Student: The target is the 23 kDa jasmonate-induced protein-like protein of Diospyros lotus.

Target sequence: MVGQIVSSICQIHDKTGCTLTWVRFHDYNGKNNLIKYPMEIPSGQWAMFEHSGDPGFPSESVGAVVYRCTNPDGEECDWMMLWSNKYGETTNKVNTEIRAKGGFDNAVWPHIRARSHTNHSEAELEKWKASVDVVPNNACNVFATFQGIIQPN

Starting minibinder: DYEEEFEEVRKEFNKALKKMKKMAYRLAKRRKNGKDNDIIVKTTPEENREFEKFNRVFRRYLSFLRRR

Computed backbone of the complex, before any changes:
Amino acid sequence: MVGQIVSSICQIHDKTGCTLTWVRFHDYNGKNNLIKYPMEIPSGQWAMFEHSGDPGFPSESVGAVVYRCTNPDGEECDWMMLWSNKYGETTNKVNTEIRAKGGFDNAVWPHIRARSHTNHSEAELEKWKASVDVVPNNACNVFATFQGIIQPN
Amino acid sequence: DYEEEFEEVRKEFNKALKKMKKMAYRLAKRRKNGKDNDIIVKTTPEENREFEKFNRVFRRYLSFLRRR
Repeated sequence: MVGQIVSSICQIHDKTGCTLTWVRFHDYNGKNNLIKYPMEIPSGQWAMFEHSGDPGFPSESVGAVVYRCTNPDGEECDWMMLWSNKYGETTNKVNTEIRAKGGFDNAVWPHIRARSHTNHSEAELEKWKASVDVVPNNACNVFATFQGIIQPN
Repeated sequence: DYEEEFEEVRKEFNKALKKMKKMAYRLAKRRKNGKDNDIIVKTTPEENREFEKFNRVFRRYLSFLRRR
């Protein structure tokens, strides 16, 4: 059997009323695949990207992406979505947080991963709320689909 | 009976995901041909409806997974 490479399909639904703009990503294991992180996600639209684990034993696809929302009033936030898909684990894990602009710097990433425990995560900050969910595509978690939603609170 | 219904929901999800992946690859190809490798081409209303159909199937499957 050729190495078991895990794949994460990630979707975002922007329900904020604003265009989300890409800020950064962080890879714990694996990398962005063919469908790249969108630089902008207009209000009301869905977007999709792919992330894949490296070949190995076990293969892991674990990463995070940060998008910025700016309200018409000039209020800004950064929203983070984390996905974790590891071959052979019984539970895919997620985390989401909303912070003030710039709040997802290089120092936070270990803490962010440490807070990923279940297949559902929610966040709220002032006028925003977000959630991230995951379903596996098969019993061995080789493929998993993650969906993040951010909207007015 | 639960196991039978669960398998039906799982099959429906996998079928919907295949359609969604085909659309996603077409969108990725459209971006490349537009000379903008890092920006997703805005989706049409029809494409957004396909995302919404997938979302309904995703949520139904998620509901089944969480009933345990």

Tutor: All structures and binding effects here are computed predictions, not measurements.

Student: The first mutant changes binder phenylalanine 13 to lysine, asparagine 14 to histidine, tyrosine 25 to phenylalanine and glutamate 52 to lysine. Is it predicted to be deleterious?

Tutor: Yes, severely, and it has no reliable docked position. In the starting design, Phe13 on the first helix touches target Val135 and Asn137, Tyr25 hydrogen-bonds to target Glu50, and Glu52 on the second helix bonds to target Trp46. The swaps remove groups suited to those contacts, but none can be blamed individually.

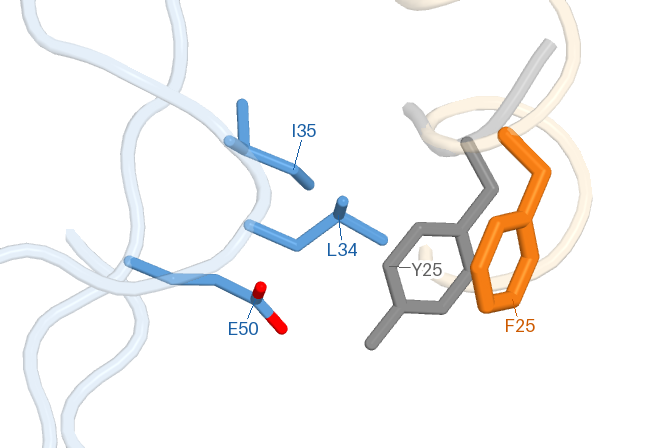
Tyrosine 25 to phenylalanine on the earlier pose, with the old side chain gray, the new orange, and target Leu34, Ile35 and Glu50 blue. Here and below, any dashes link polar atoms that lie close in one sampled model; only those that persist from model to model count as bonds in the text.

Student: What is the expected effect of tyrosine 25 to valine, isoleucine 39 to tyrosine, phenylalanine 51 to aspartate and phenylalanine 58 to asparagine?

Tutor: Much weaker predicted binding, again without a trustworthy pose. Three aromatic contacts go at once. Phe51 lies against target Gln11, Trp46 and Met48, a largely greasy patch where burying aspartate is probably costly.

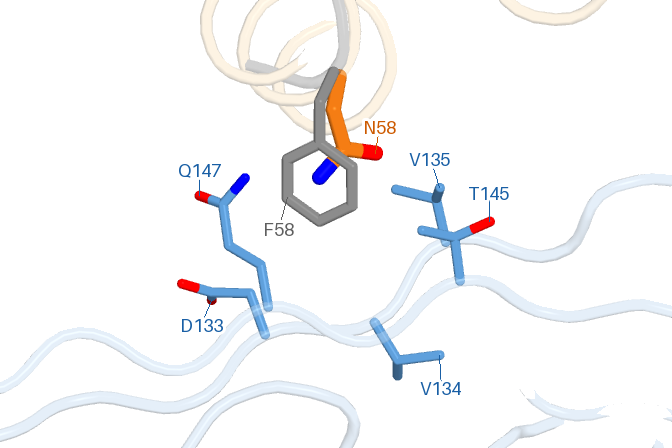
Phenylalanine 58 to asparagine on the earlier pose, near target Asp133, Val135, Thr145 and Gln147.

Student: Is modelled binding enhanced by alanine 24 to lysine, phenylalanine 51 to glycine and glutamate 52 to histidine?

Tutor: No, it is diminished. The binder shifts, with Lys24 trading alanine's contact with target Met48 for a salt bridge to Glu50. His52 reaches target His13 and Gly44, but Gly51 only grazes Trp46. The new contacts apparently cannot repay the lost ring, and glycine may also loosen the helix.

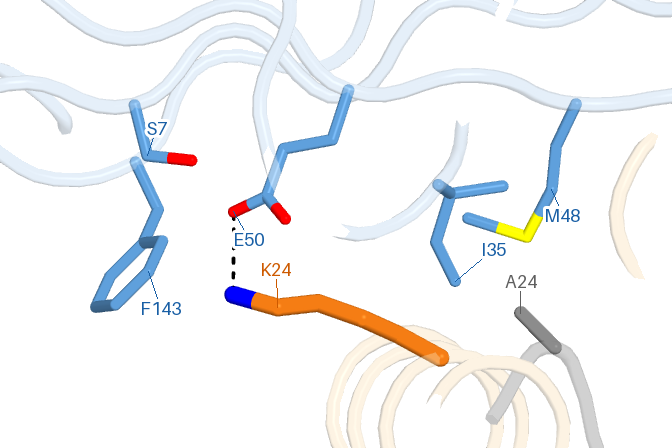
Alanine 24 to lysine, near target Ile35, Met48 and Glu50.

Student: Do the predictions say to avoid asparagine 55 to histidine with arginine 59 to methionine?

Tutor: No, the pair boosts predicted binding and becomes the current lead. On the second helix, His55 keeps asparagine's contact with target Trp46 and hydrogen bond to Gln147, perhaps fitting better with its ring. Met59 gives up arginine's bonds to target Asp133 and Gln147, so those look dispensable. Binder Asn48 also gains a bond to the target's Trp46 backbone.

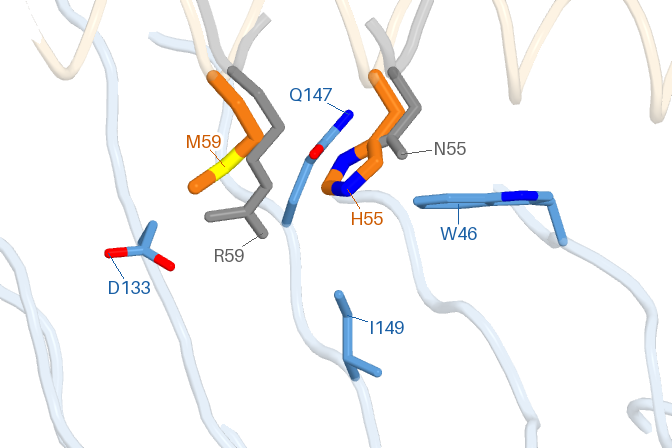
Asparagine 55 to histidine and arginine 59 to methionine, with target Trp46, Asp133, Gln147 and Ile149.

Student: Tell me whether isoleucine 40 to leucine, phenylalanine 51 to tyrosine and phenylalanine 54 to aspartate affect predicted binding.

Tutor: They seem to: it weakens greatly, and the binder shifts. Leu40, in the loop, adds target Trp22 and Tyr37, but Tyr51 loses target Gln11. Asp54 abandons phenylalanine's contacts with target Gln11 and Thr145, plausibly because a short, charged side chain covers that strand surface poorly.

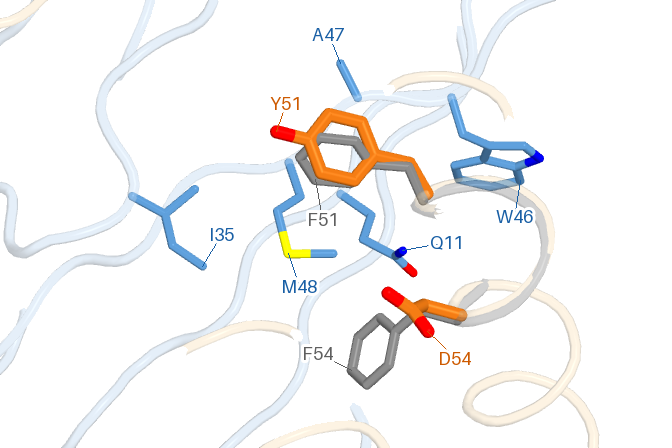
Phenylalanine 51 to tyrosine and phenylalanine 54 to aspartate, with the old binder overlaid on the new pose, near target Gln11, Trp46 and Met48.

Student: Are arginine 31 to glutamine, phenylalanine 51 to methionine, phenylalanine 54 to tyrosine and phenylalanine 58 to serine deleterious in the model?

Tutor: No, they are predicted to be advantageous, and all four enter the current lead. Flexible Met51 keeps the ring's partners and adds target Ala47. Tyr54 stays against target Gln11 and Thr145 while gaining a hydrogen bond to the latter. Gln31 preserves the bond to the target's Lys36 backbone. Ser58 retains only target Val135 from a broad footprint, so a ring there appears unnecessary.

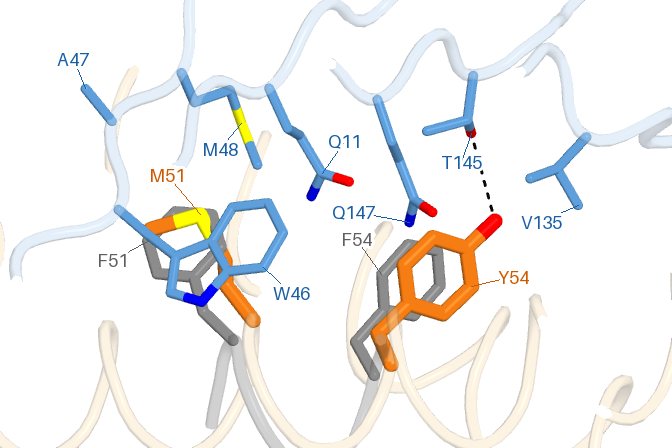
Phenylalanine 51 to methionine and phenylalanine 54 to tyrosine, with target Gln11, Trp46, Ala47, Met48 and Thr145.

Student: Briefly, what should I expect from phenylalanine 13 to tyrosine, asparagine 48 to leucine and serine 58 to alanine?

Tutor: Diminished predicted binding. Tyr13 still meets target Val135, while Ala58 moves from Val135 to Phe143. Leu48, on the second helix, touches target Gln45 and Trp46, but its side chain cannot hydrogen-bond. Losing asparagine's link to the Trp46 backbone may be the cost.

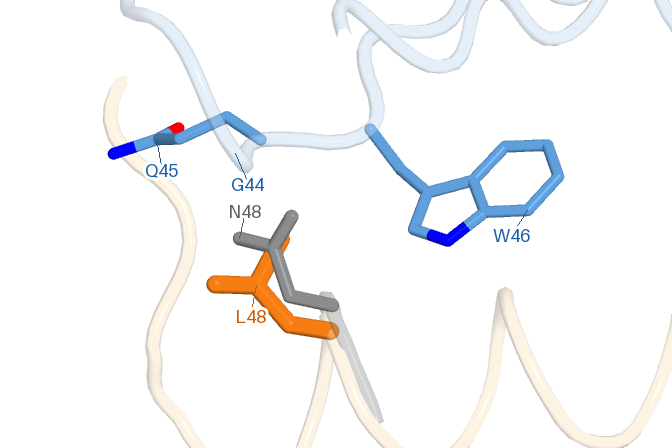
Asparagine 48 to leucine, beside target Gly44, Gln45 and Trp46.

Student: Do histidine 55 to methionine and leucine 62 to isoleucine enhance predicted binding?

Tutor: No, they reduce it. Met55 touches the same target residues, Trp46, Gln147 and Ile149, but loses the hydrogen bond to Gln147, suggesting that shape alone is insufficient here. Ile62 also trades target Asp133 and Pro136 for Val135, so either swap could be responsible.

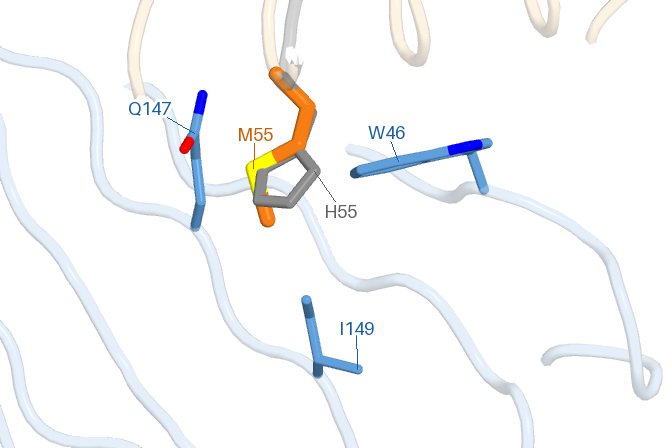
Histidine 55 to methionine, with target Trp46, Gln147 and Ile149.

Student: Should asparagine 48 to serine, methionine 51 to arginine and methionine 59 to tyrosine be avoided?

Tutor: Together, yes: predicted binding drops sharply. Ser48 loses the bond to the target's Trp46 backbone, and Tyr59 leaves target Asp133. Arg51 keeps only target Met48, losing Gln11, Trp46 and Ala47. As with aspartate, a charge seems ill suited to that patch.

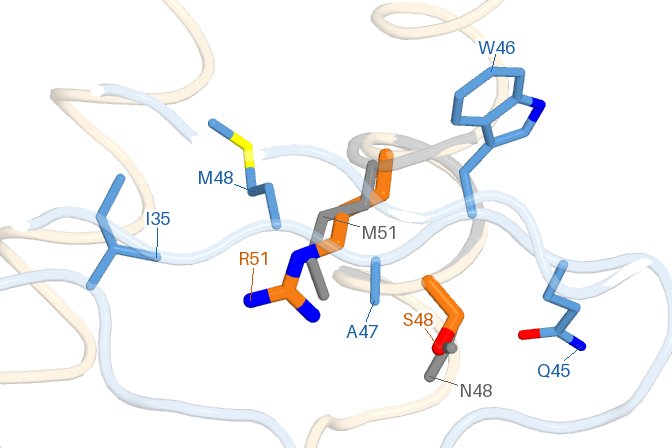
Methionine 51 to arginine and asparagine 48 to serine, with the old binder overlaid on the new pose, near target Gln45, Trp46 and Met48.

Student: Tell me whether glutamate 52 to glycine, tyrosine 54 to arginine and arginine 66 to glutamine matter in the model.

Tutor: They appear to: predicted binding weakens. Each removes a polar link to the target. Gly52 loses the hydrogen bond to Trp46, and Arg54 the one to Thr145. Near the binder's end, uncharged Gln66 keeps neither arginine's salt bridge to Asp133 nor its bond to Asn119.

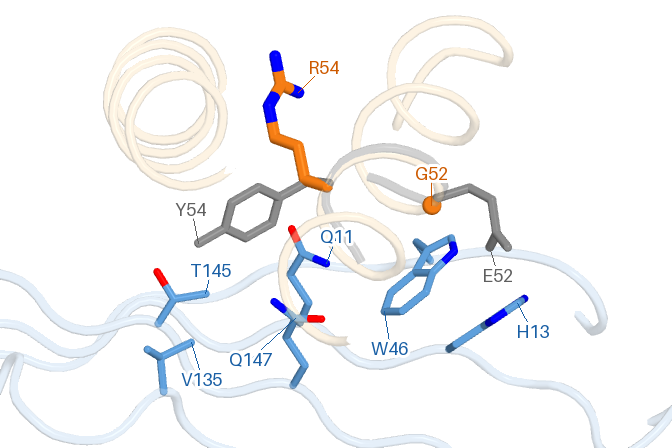
Tyrosine 54 to arginine and glutamate 52 to glycine, with target Gln11, Trp46 and Thr145.

Student: Are methionine 20 to isoleucine, alanine 24 to tyrosine and isoleucine 40 to alanine predicted to be deleterious?

Tutor: No, they improve predicted binding and join the current lead. On the first helix, Ala24 touches only target Met48, whereas Tyr24 also reaches Ile9, Ile35, Glu50 and Phe143. Filling that mostly hydrophobic space is a likely explanation, though the swap is never tested alone. Ile20 moves from target Phe143 to Met48, and Ala40 settles against target Lys36 and Pro38 instead of Met39.

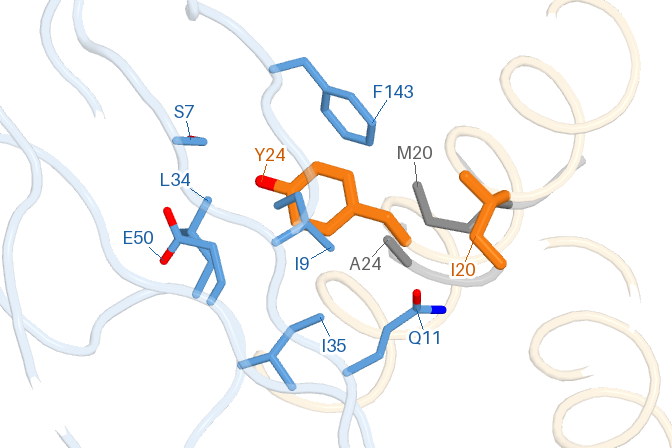
Alanine 24 to tyrosine and methionine 20 to isoleucine, with target Ile9, Ile35, Glu50 and Phe143.

Student: What is the expected effect of tyrosine 61 to leucine, leucine 62 to methionine and arginine 66 to histidine?

Tutor: Essentially none on predicted binding, so the current lead stays. Position 61 contributes little either way, and Met62 keeps target Pro136 while exchanging Asp133 for Val135. His66 loses the bonds to target Asp133 and Asn119, which suggests that Arg66 is not essential.

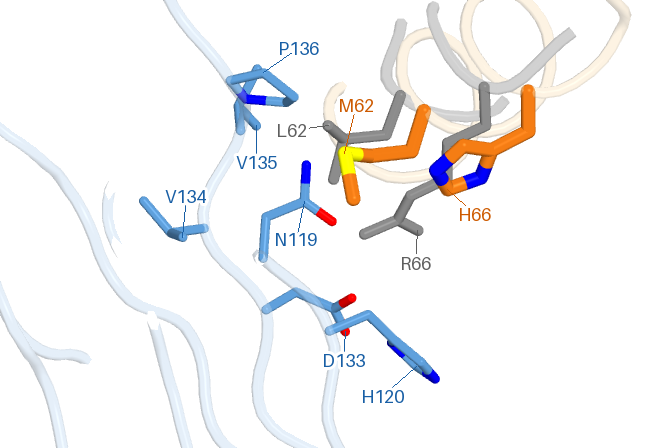
Leucine 62 to methionine and arginine 66 to histidine, near target Asn119, Asp133, Val135 and Pro136.

Student: Is computed binding enhanced by leucine 27 to tryptophan, methionine 51 to phenylalanine, tyrosine 61 to tryptophan and leucine 62 to lysine?

Tutor: No, it declines, even though Lys62 gains a salt bridge to target Asp133 and hydrogen bonds to Asn119 and Val134. Such bonds may offer little where water competes for them. Trp27 merely keeps leucine's target partners, Ile35 and Met48, Trp61 hardly reaches the target, and Phe51 loses target Ala47. The contacts reveal no single cause.

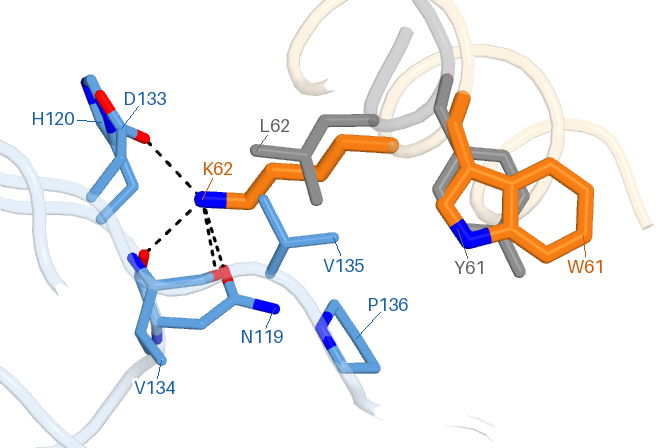
Leucine 62 to lysine and tyrosine 61 to tryptophan, near target Asn119, Asp133, Val134 and Val135.

Student: Should I avoid phenylalanine 13 to leucine, asparagine 48 to aspartate, glutamate 52 to arginine and leucine 65 to isoleucine?

Tutor: As a set, yes, since predicted binding falls. Asp48 keeps the bond to the target's Trp46 backbone but loses one to Gln45. Arg52 touches Trp46 without glutamate's hydrogen bond. Leu13 and Ile65 only skim target Val135 and Pro136, respectively, so several small losses may add up.

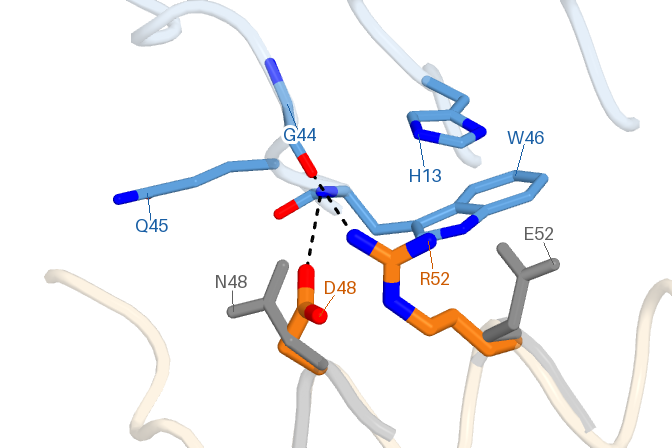
Asparagine 48 to aspartate and glutamate 52 to arginine, with target His13, Gln45 and Trp46.

Student: Tell me whether phenylalanine 13 to tyrosine, lysine 21 to methionine and asparagine 37 to proline change the prediction.

Tutor: They seem to: modelled binding improves, making this the current lead. On the first helix, Met21 keeps lysine's contact with target Phe143 and adds Ile9, and an uncharged chain probably suits that greasy pair better. Tyr13 stays on target Val135. Pro37 brushes target Lys36 just as asparagine does, though it might stiffen the loop.

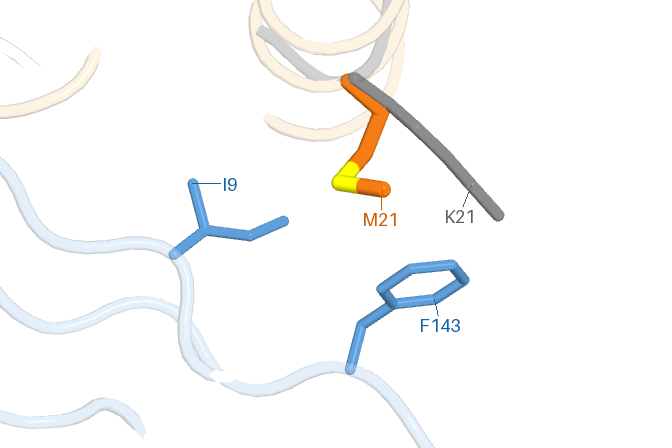
Lysine 21 to methionine, beside target Ile9 and Phe143.

Student: Are alanine 28 to proline, glutamate 52 to isoleucine and serine 58 to proline deleterious in the model?

Tutor: Yes, predicted binding is far worse, with no dependable pose. In the current lead, Ala28 touches target Ile35, while Glu52 and Ser58 hydrogen-bond to target Trp46 and Gln147. The new side chains cannot make those bonds, and a proline in each helix probably distorts the scaffold.

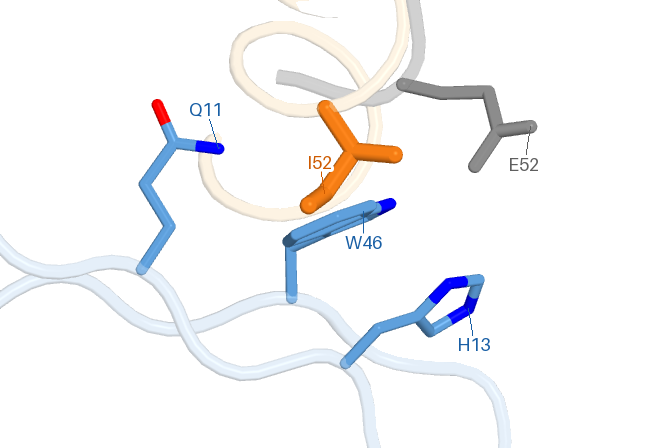
Glutamate 52 to isoleucine on the earlier pose, near target Gln11, His13 and Trp46.

Student: Which design is best overall?

Tutor: The mutant that introduces Tyr13, Met21 and Pro37. It has a confidently modelled interface and is predicted to bind far better than the starting design.

Final sequence: DYEEEFEEVRKEYNKALKKIMKMYYRLAKRQKNGKDPDIAVKTTPEENREMEKYHRVSMRYLSFLRRR

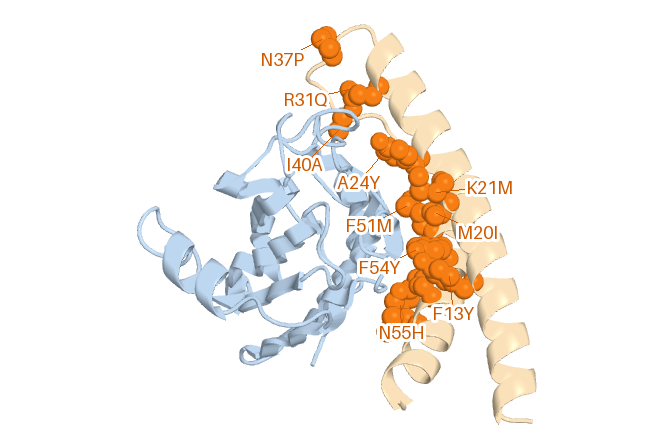
The final complex, with the target pale blue, the binder pale orange and the changed side chains as orange spheres.

Student: What does this target want from a binder?

Tutor: The predictions favor hydrophobic coverage of its strands, supported by hydrogen bonds, although grouped swaps leave individual credit uncertain. On the first helix, that means tyrosine at 24 and nonpolar side chains at 20, 21 and 27, covering target Ile9, Ile35, Met48 and Phe143. On the second, it means methionine at 51, against target Trp46 and Met48.

Nearby, they favor hydrogen-bonding side chains: Asn48 and Glu52 for target Trp46, Tyr54 for Thr145, and His55 for Gln147. Small, polar serine suffices at 58, and the salt bridges to target Asp133 look optional.

Avoid charges at 51 and 54, glycine at 51 or 52, and prolines within the helices. Every mutant that replaces Glu52 or Asn48 fares worse in the predictions, so both are worth keeping.